Designing a minibinder against an Aspergillus lipid transfer protein

The target is the phosphatidylglycerol/phosphatidylinositol transfer protein from Aspergillus.

Target sequence: MFFTTASLLWLSHLFTHLAWGQARQFDMQLEDLRIFGHSDYFDNAYGELEMNDDDQLVANVRFEIRQNLDDLCNVRFKAYRLRNGEYLEFYERQAVSLCDFVEQNQIILTDLAQYGNLPSHCPYTPKDIQINGYRLDPKVFPDDLSSMDVKADTVISCKSDNGENVEALKIFAKIRIVDIA

Starting binder sequence: EARDDFDTLRAARRELERARRELESSDAPLEGQLELLYDYIYALTYFILLARRAARRGDPDAARAARRARRMKEEGREMFRERQEAYREEQRR

Nothing here has been measured in an assay: every structure and every effect on binding is a model's prediction.

1. What happens if the starting binder, our first template, takes I to S at position 41 in helix 2 and Q to E at position 91 in helix 3? It is predicted to bind more weakly, so neither change is kept. I41 rests against target Y46, which the small, polar serine only grazes. E91 keeps the glutamine's hydrogen bond to target S39 but loses its contact with target H38. Either loss of packing could be responsible.

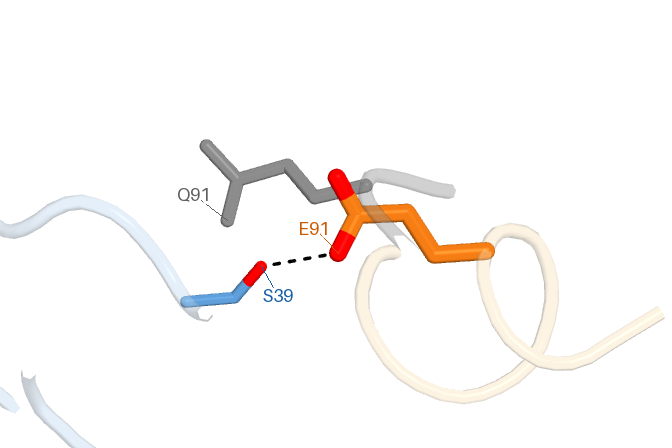
Q to E at position 91 beside target S39, with the old binder overlaid on the new pose, the old side chain gray, the new one orange and target residues blue. Dashes in these pictures mark polar contacts in a single prediction; the discussion ignores those that don't recur across predictions.

2. Does A to S at position 2, in the binder's opening loop, matter? The design ranks about the same, and the template stays. Neither residue has a lasting contact with the target, so the added hydroxyl apparently finds no partner there.

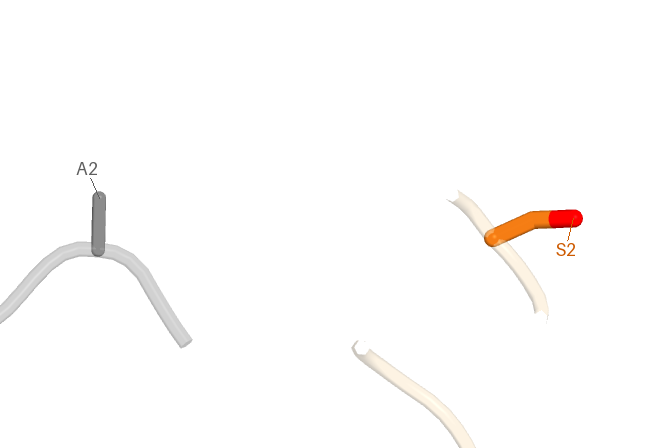
A to S at position 2, with the old binder overlaid on the new pose and no target residue close enough to draw.

3. What about E to F at position 35 with Y to T at position 46, both in helix 2? The pair is expected to reduce affinity greatly and is dropped. F35 still lies against target F36, but the glutamate's salt bridge to target R34 gives way to a backbone hydrogen bond. Binder Y46 hydrogen-bonds to the backbone of target E31 and touches target L57, while the shorter threonine does neither. Lost charge and lost reach are both plausible causes.

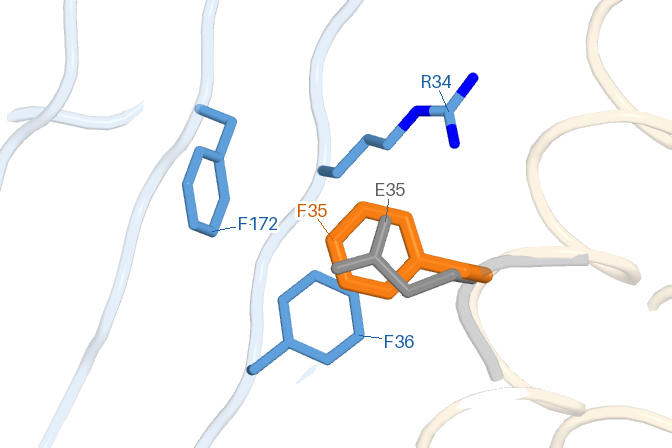
E to F at position 35, with target R34, F36 and F172.

4. How does the opening loop take D to V at position 5? The change is computed to be about neutral and is not adopted. Neither side chain engages the target. Elsewhere, binder R88 settles against target D43, with no evident benefit.

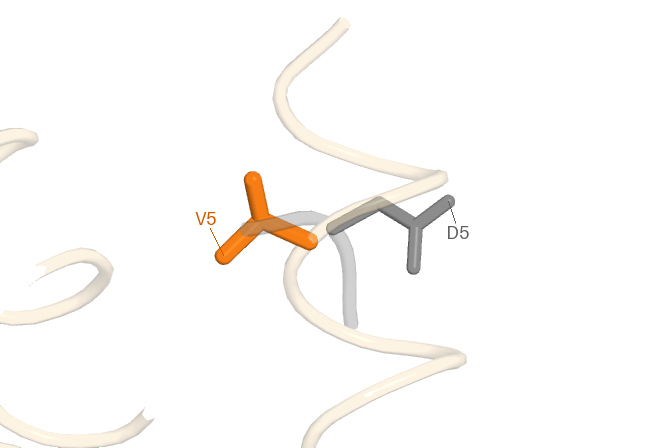
D to V at position 5, with no target residue close enough to draw.

5. What follows from I to L at position 48 in helix 2 and R to K at position 77 in helix 3? Predicted binding hardly moves, and the template stands. L48 sits against target M51, which the isoleucine only brushes. K77 keeps the salt bridge to target E48 but not to target E50, and binder Y42 loses its hydrogen bond to the backbone of target L49. Gains and losses may cancel, or each may matter little.

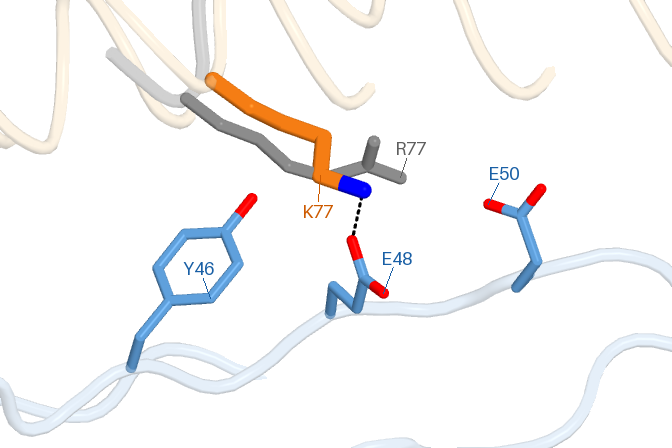
R to K at position 77, with target Y46, E48 and E50.

6. What does Y to L at position 38, in helix 2, do? It ranks far worse and is discarded. The tyrosine nestles among target R34, F36 and Y46 and hydrogen-bonds to the target backbone at I35 and G47. With leucine, the model cannot place the binder reliably, so there are no new contacts to read. The likely lesson is that this site needs a broad ring with a polar tip, and hydrophobicity alone is too little.

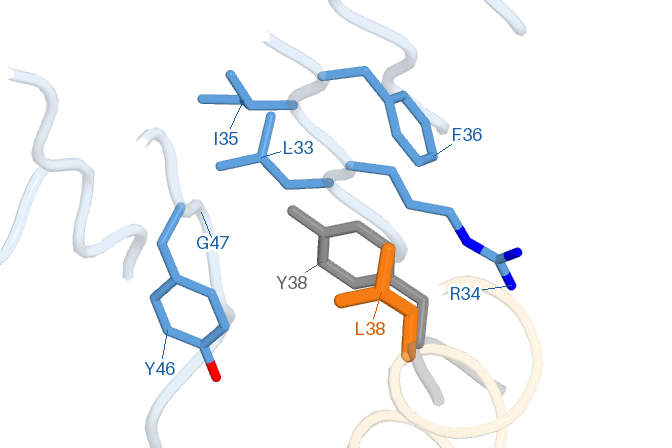
Y to L at position 38, among target residues including R34, I35, F36, Y46 and G47.

7. How does helix 2 respond to E to Y at position 31 and R to P at position 56? The combination is computed to be strongly unfavorable and is left behind. In the template, binder E31 forms a salt bridge with target K170, as binder R56 does with target D55. Both replacements are uncharged, and proline tends to disrupt helices. The variant's placement is too uncertain to show what happens at either site.

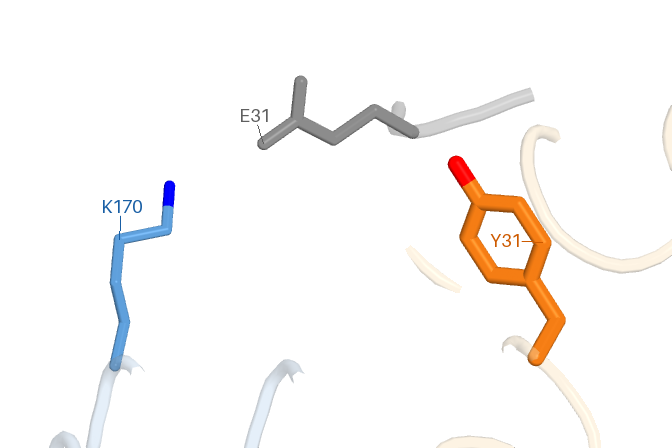
E to Y at position 31 near target K170, with the variant overlaid on the earlier design's pose.

8. And Y to H at position 46, in helix 2? This design is predicted to bind more tightly and becomes the template. Histidine keeps the hydrogen bond to the backbone of target E31 and leans on that residue in place of target L57. A compact polar ring may suit this spot, still reaching a partner that threonine misses. Meanwhile binder R88 gains packing against target D43, while binder Y42 lets go of target L33 and the backbone of target L49, so the effect may not be purely local.

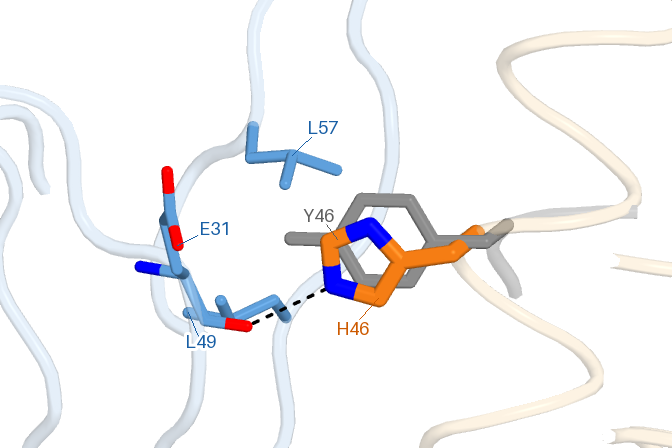
Y to H at position 46, with target E31, L49 and L57.

9. What if A to S at position 2 and D to V at position 5 now come together? They are expected to hurt binding and are not kept, although each alone is neutral in the starting design. Neither loop position holds the target before or after. Binder H46 loses its packing against target E31, and binder R88 gains contact with target S39, but the contacts do not explain how the loop would cause this.

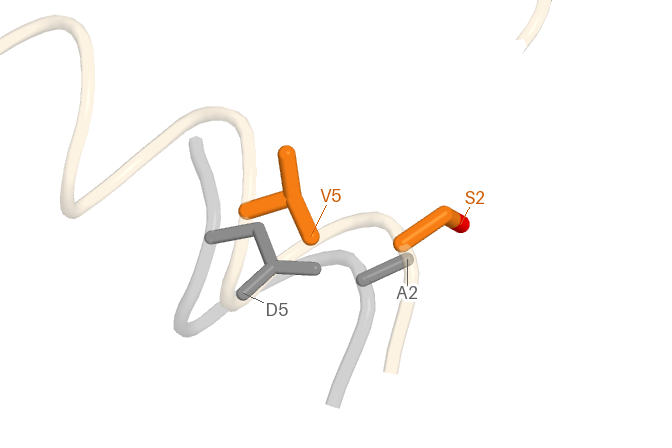
A to S at position 2 and D to V at position 5, with no target residue close enough to draw.

10. Where do L to Q at position 50 in helix 2 and R to K at position 88 in helix 3 lead? They are expected to enhance affinity, and both join H46 in the template. Position 50 has no lasting target contact either way, and lysine keeps the arginine's packing and salt bridge with target D43. The gains appear elsewhere: binder D4 forms a salt bridge with target K174, and binder T45 hydrogen-bonds to the backbone of target L49. The binder may be seated a little differently, though neither change can take the credit alone.

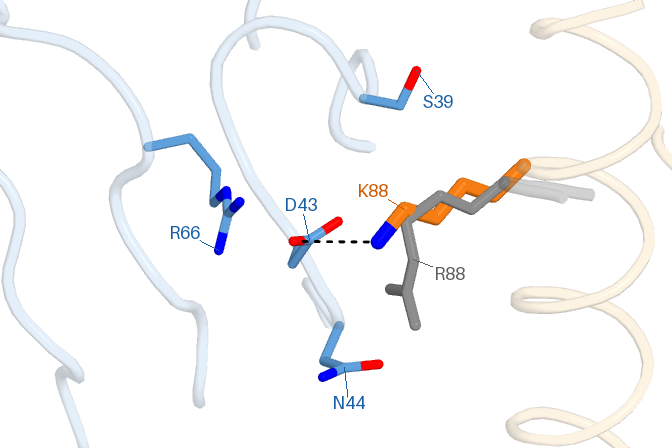
R to K at position 88, with target S39, D43, N44 and R66.

11. What comes of R to P at position 3 with D to V at position 5, both in the opening loop? The variant ranks worse, so the template holds. Binder R3 forms salt bridges with target E31 and D149 and lies against target L82, despite the like charge of target R176 nearby. Proline keeps none of this, and position 5 remains out of contact. Binder D4 also loses its bridge to target K174, T45 its bond to target L49, and R77 its packing against target Y46, while binder K73 gains a bridge to target E50. Losing the arginine is a plausible cause, but the valine may contribute.

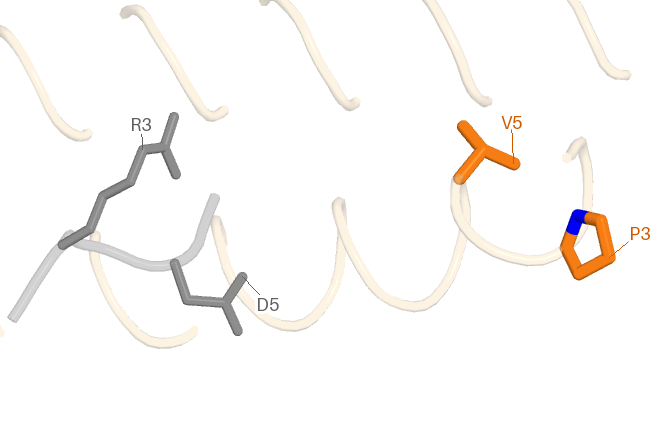
R to P at position 3 and D to V at position 5, with the old binder overlaid on the new pose and no target residue close enough to draw.

12. How does A to S at position 2 fare alone on this template? Expected affinity is essentially unchanged, and alanine stays. Its backbone now hydrogen-bonds to that of target G85, whereas serine only skims target G85 and Y87. The links from binder E35 to target R34 and from binder T45 to target L49 also disappear, suggesting that neither is indispensable.

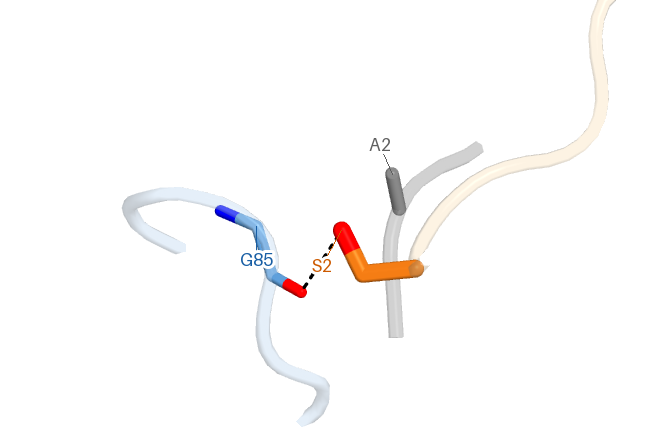
A to S at position 2, with target G85.

13. What should we expect from Y to D at position 38 in helix 2 and R to W at position 81 in helix 3? The design is predicted to bind far more weakly and is set aside. No dependable pose emerges. Tryptophan removes a positive charge close to target R62, which might be welcome, but aspartate gives up the ring that fits among target R34, F36 and Y46. Step 6 makes position 38 the likelier culprit, while the tryptophan's own effect remains unknown.

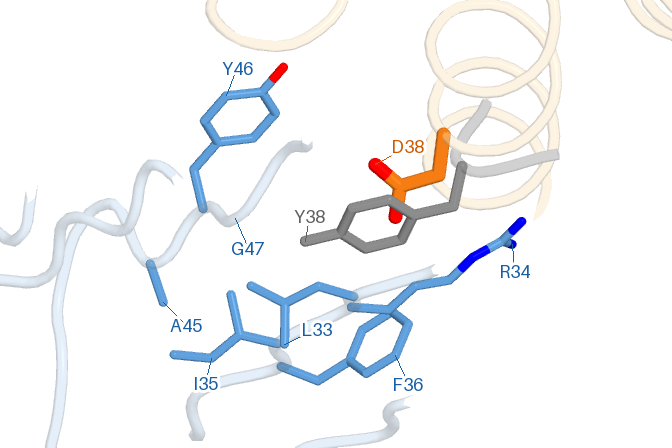
Y to D at position 38, among target residues including R34, I35, F36, Y46 and G47.

14. Does Y to D at position 87, in helix 3, matter? It is computed to be highly unfavorable, and tyrosine is retained. Neither residue holds a contact with the target. Elsewhere, binder D4 loses its bridge to target K174, and binder H46 and R77 stop packing against target E31 and Y46, respectively, while binder I48 and K73 gain contacts with target M51 and E50. These shifts do not clearly explain so large an effect. Aspartate is a poor helix former, so the binder's own structure may suffer.

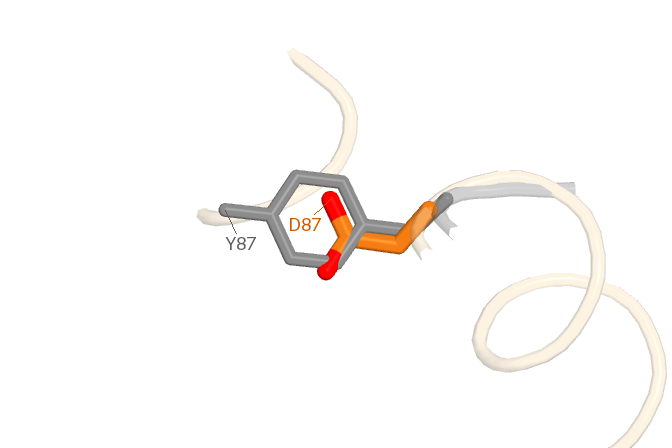
Y to D at position 87, with no target residue close enough to draw.

15. What is the effect of E to D at position 1, at the tip of the opening loop? The design ranks level with the template, which is kept. Glutamate forms a salt bridge with target K151, while the shorter aspartate only brushes target L82, G85, Y87 and K151. Binder K88 picks up contact with target S39. The terminal bridge seems to add little, unless that gain offsets its loss.

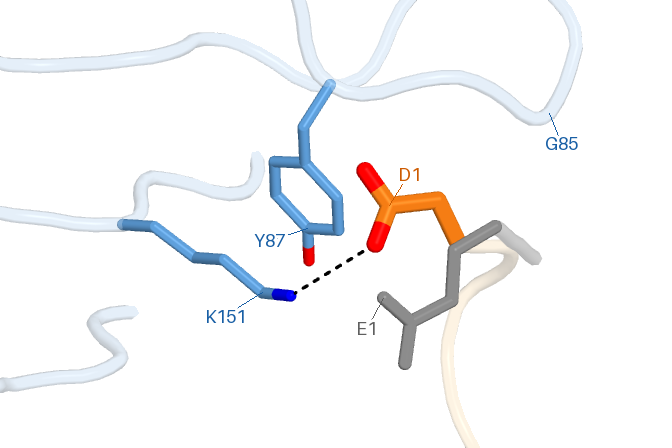
E to D at position 1, with target G85, Y87 and K151.

16. How about R to E at position 10 in helix 1 and G to A at position 76 in helix 3? Together they are expected neither to help nor to hurt, and they are not carried forward. Neither position engages the target before or after, which may be why even a charge reversal is tolerated. Binder E35 again loses its bridge to target R34, and binder T45 its bond to target L49, at no apparent cost.

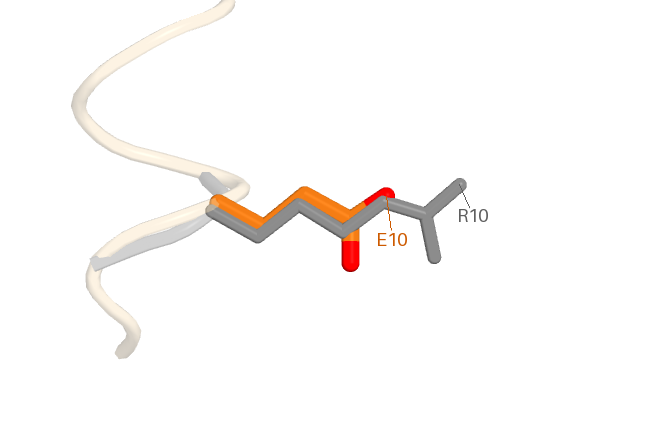
R to E at position 10, with no target residue close enough to draw.

The best design overall is the template from step 10, carrying Y to H at position 46, L to Q at position 50 and R to K at position 88. It ranks better than the start, and its interface is modelled with confidence.

Final binder sequence: EARDDFDTLRAARRELERARRELESSDAPLEGQLELLYDYIYALTHFILQARRAARRGDPDAARAARRARRMKEEGREMFRERQEAYKEEQRR

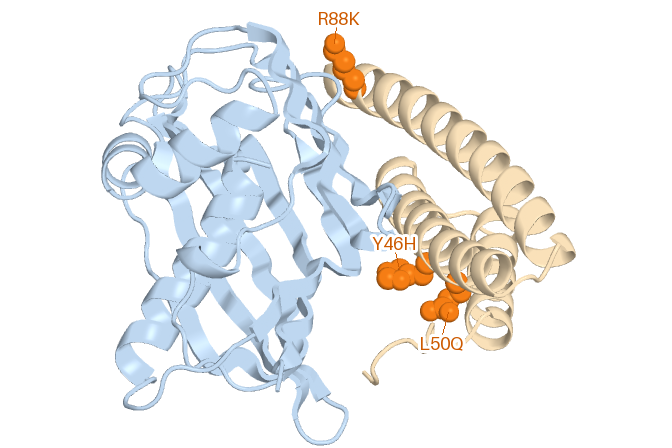
The whole final complex, with the target pale blue, the binder pale orange and the side chains that differ from the start as orange spheres.

What, then, does this target want? The predictions most clearly favor tyrosine at binder position 38, lying among target R34, F36 and Y46 and hydrogen-bonding to the nearby backbone. At binder position 46 they prefer histidine, a polar ring that reaches target E31. With less certainty, since the evidence comes from paired changes, they favor a hydrophobic residue at 41 against target Y46, arginine at 3 near target E31 and D149, and glutamine at 50 together with lysine at 88, the latter facing target D43.

Around these, the modelled interface sets binder F80 against target Y46 and binder L49 against target M51. Acidic binder residues 35 and 39 meet target R34, basic residues 52 and 56 meet target D55, and basic residues 73 and 77 meet target E48, though not every salt bridge appears essential. The predictions argue against giving up the ring at binder position 38, against aspartate at 87 despite its lack of target contact and, more tentatively, against a short side chain at 46 or proline at 3 or 56.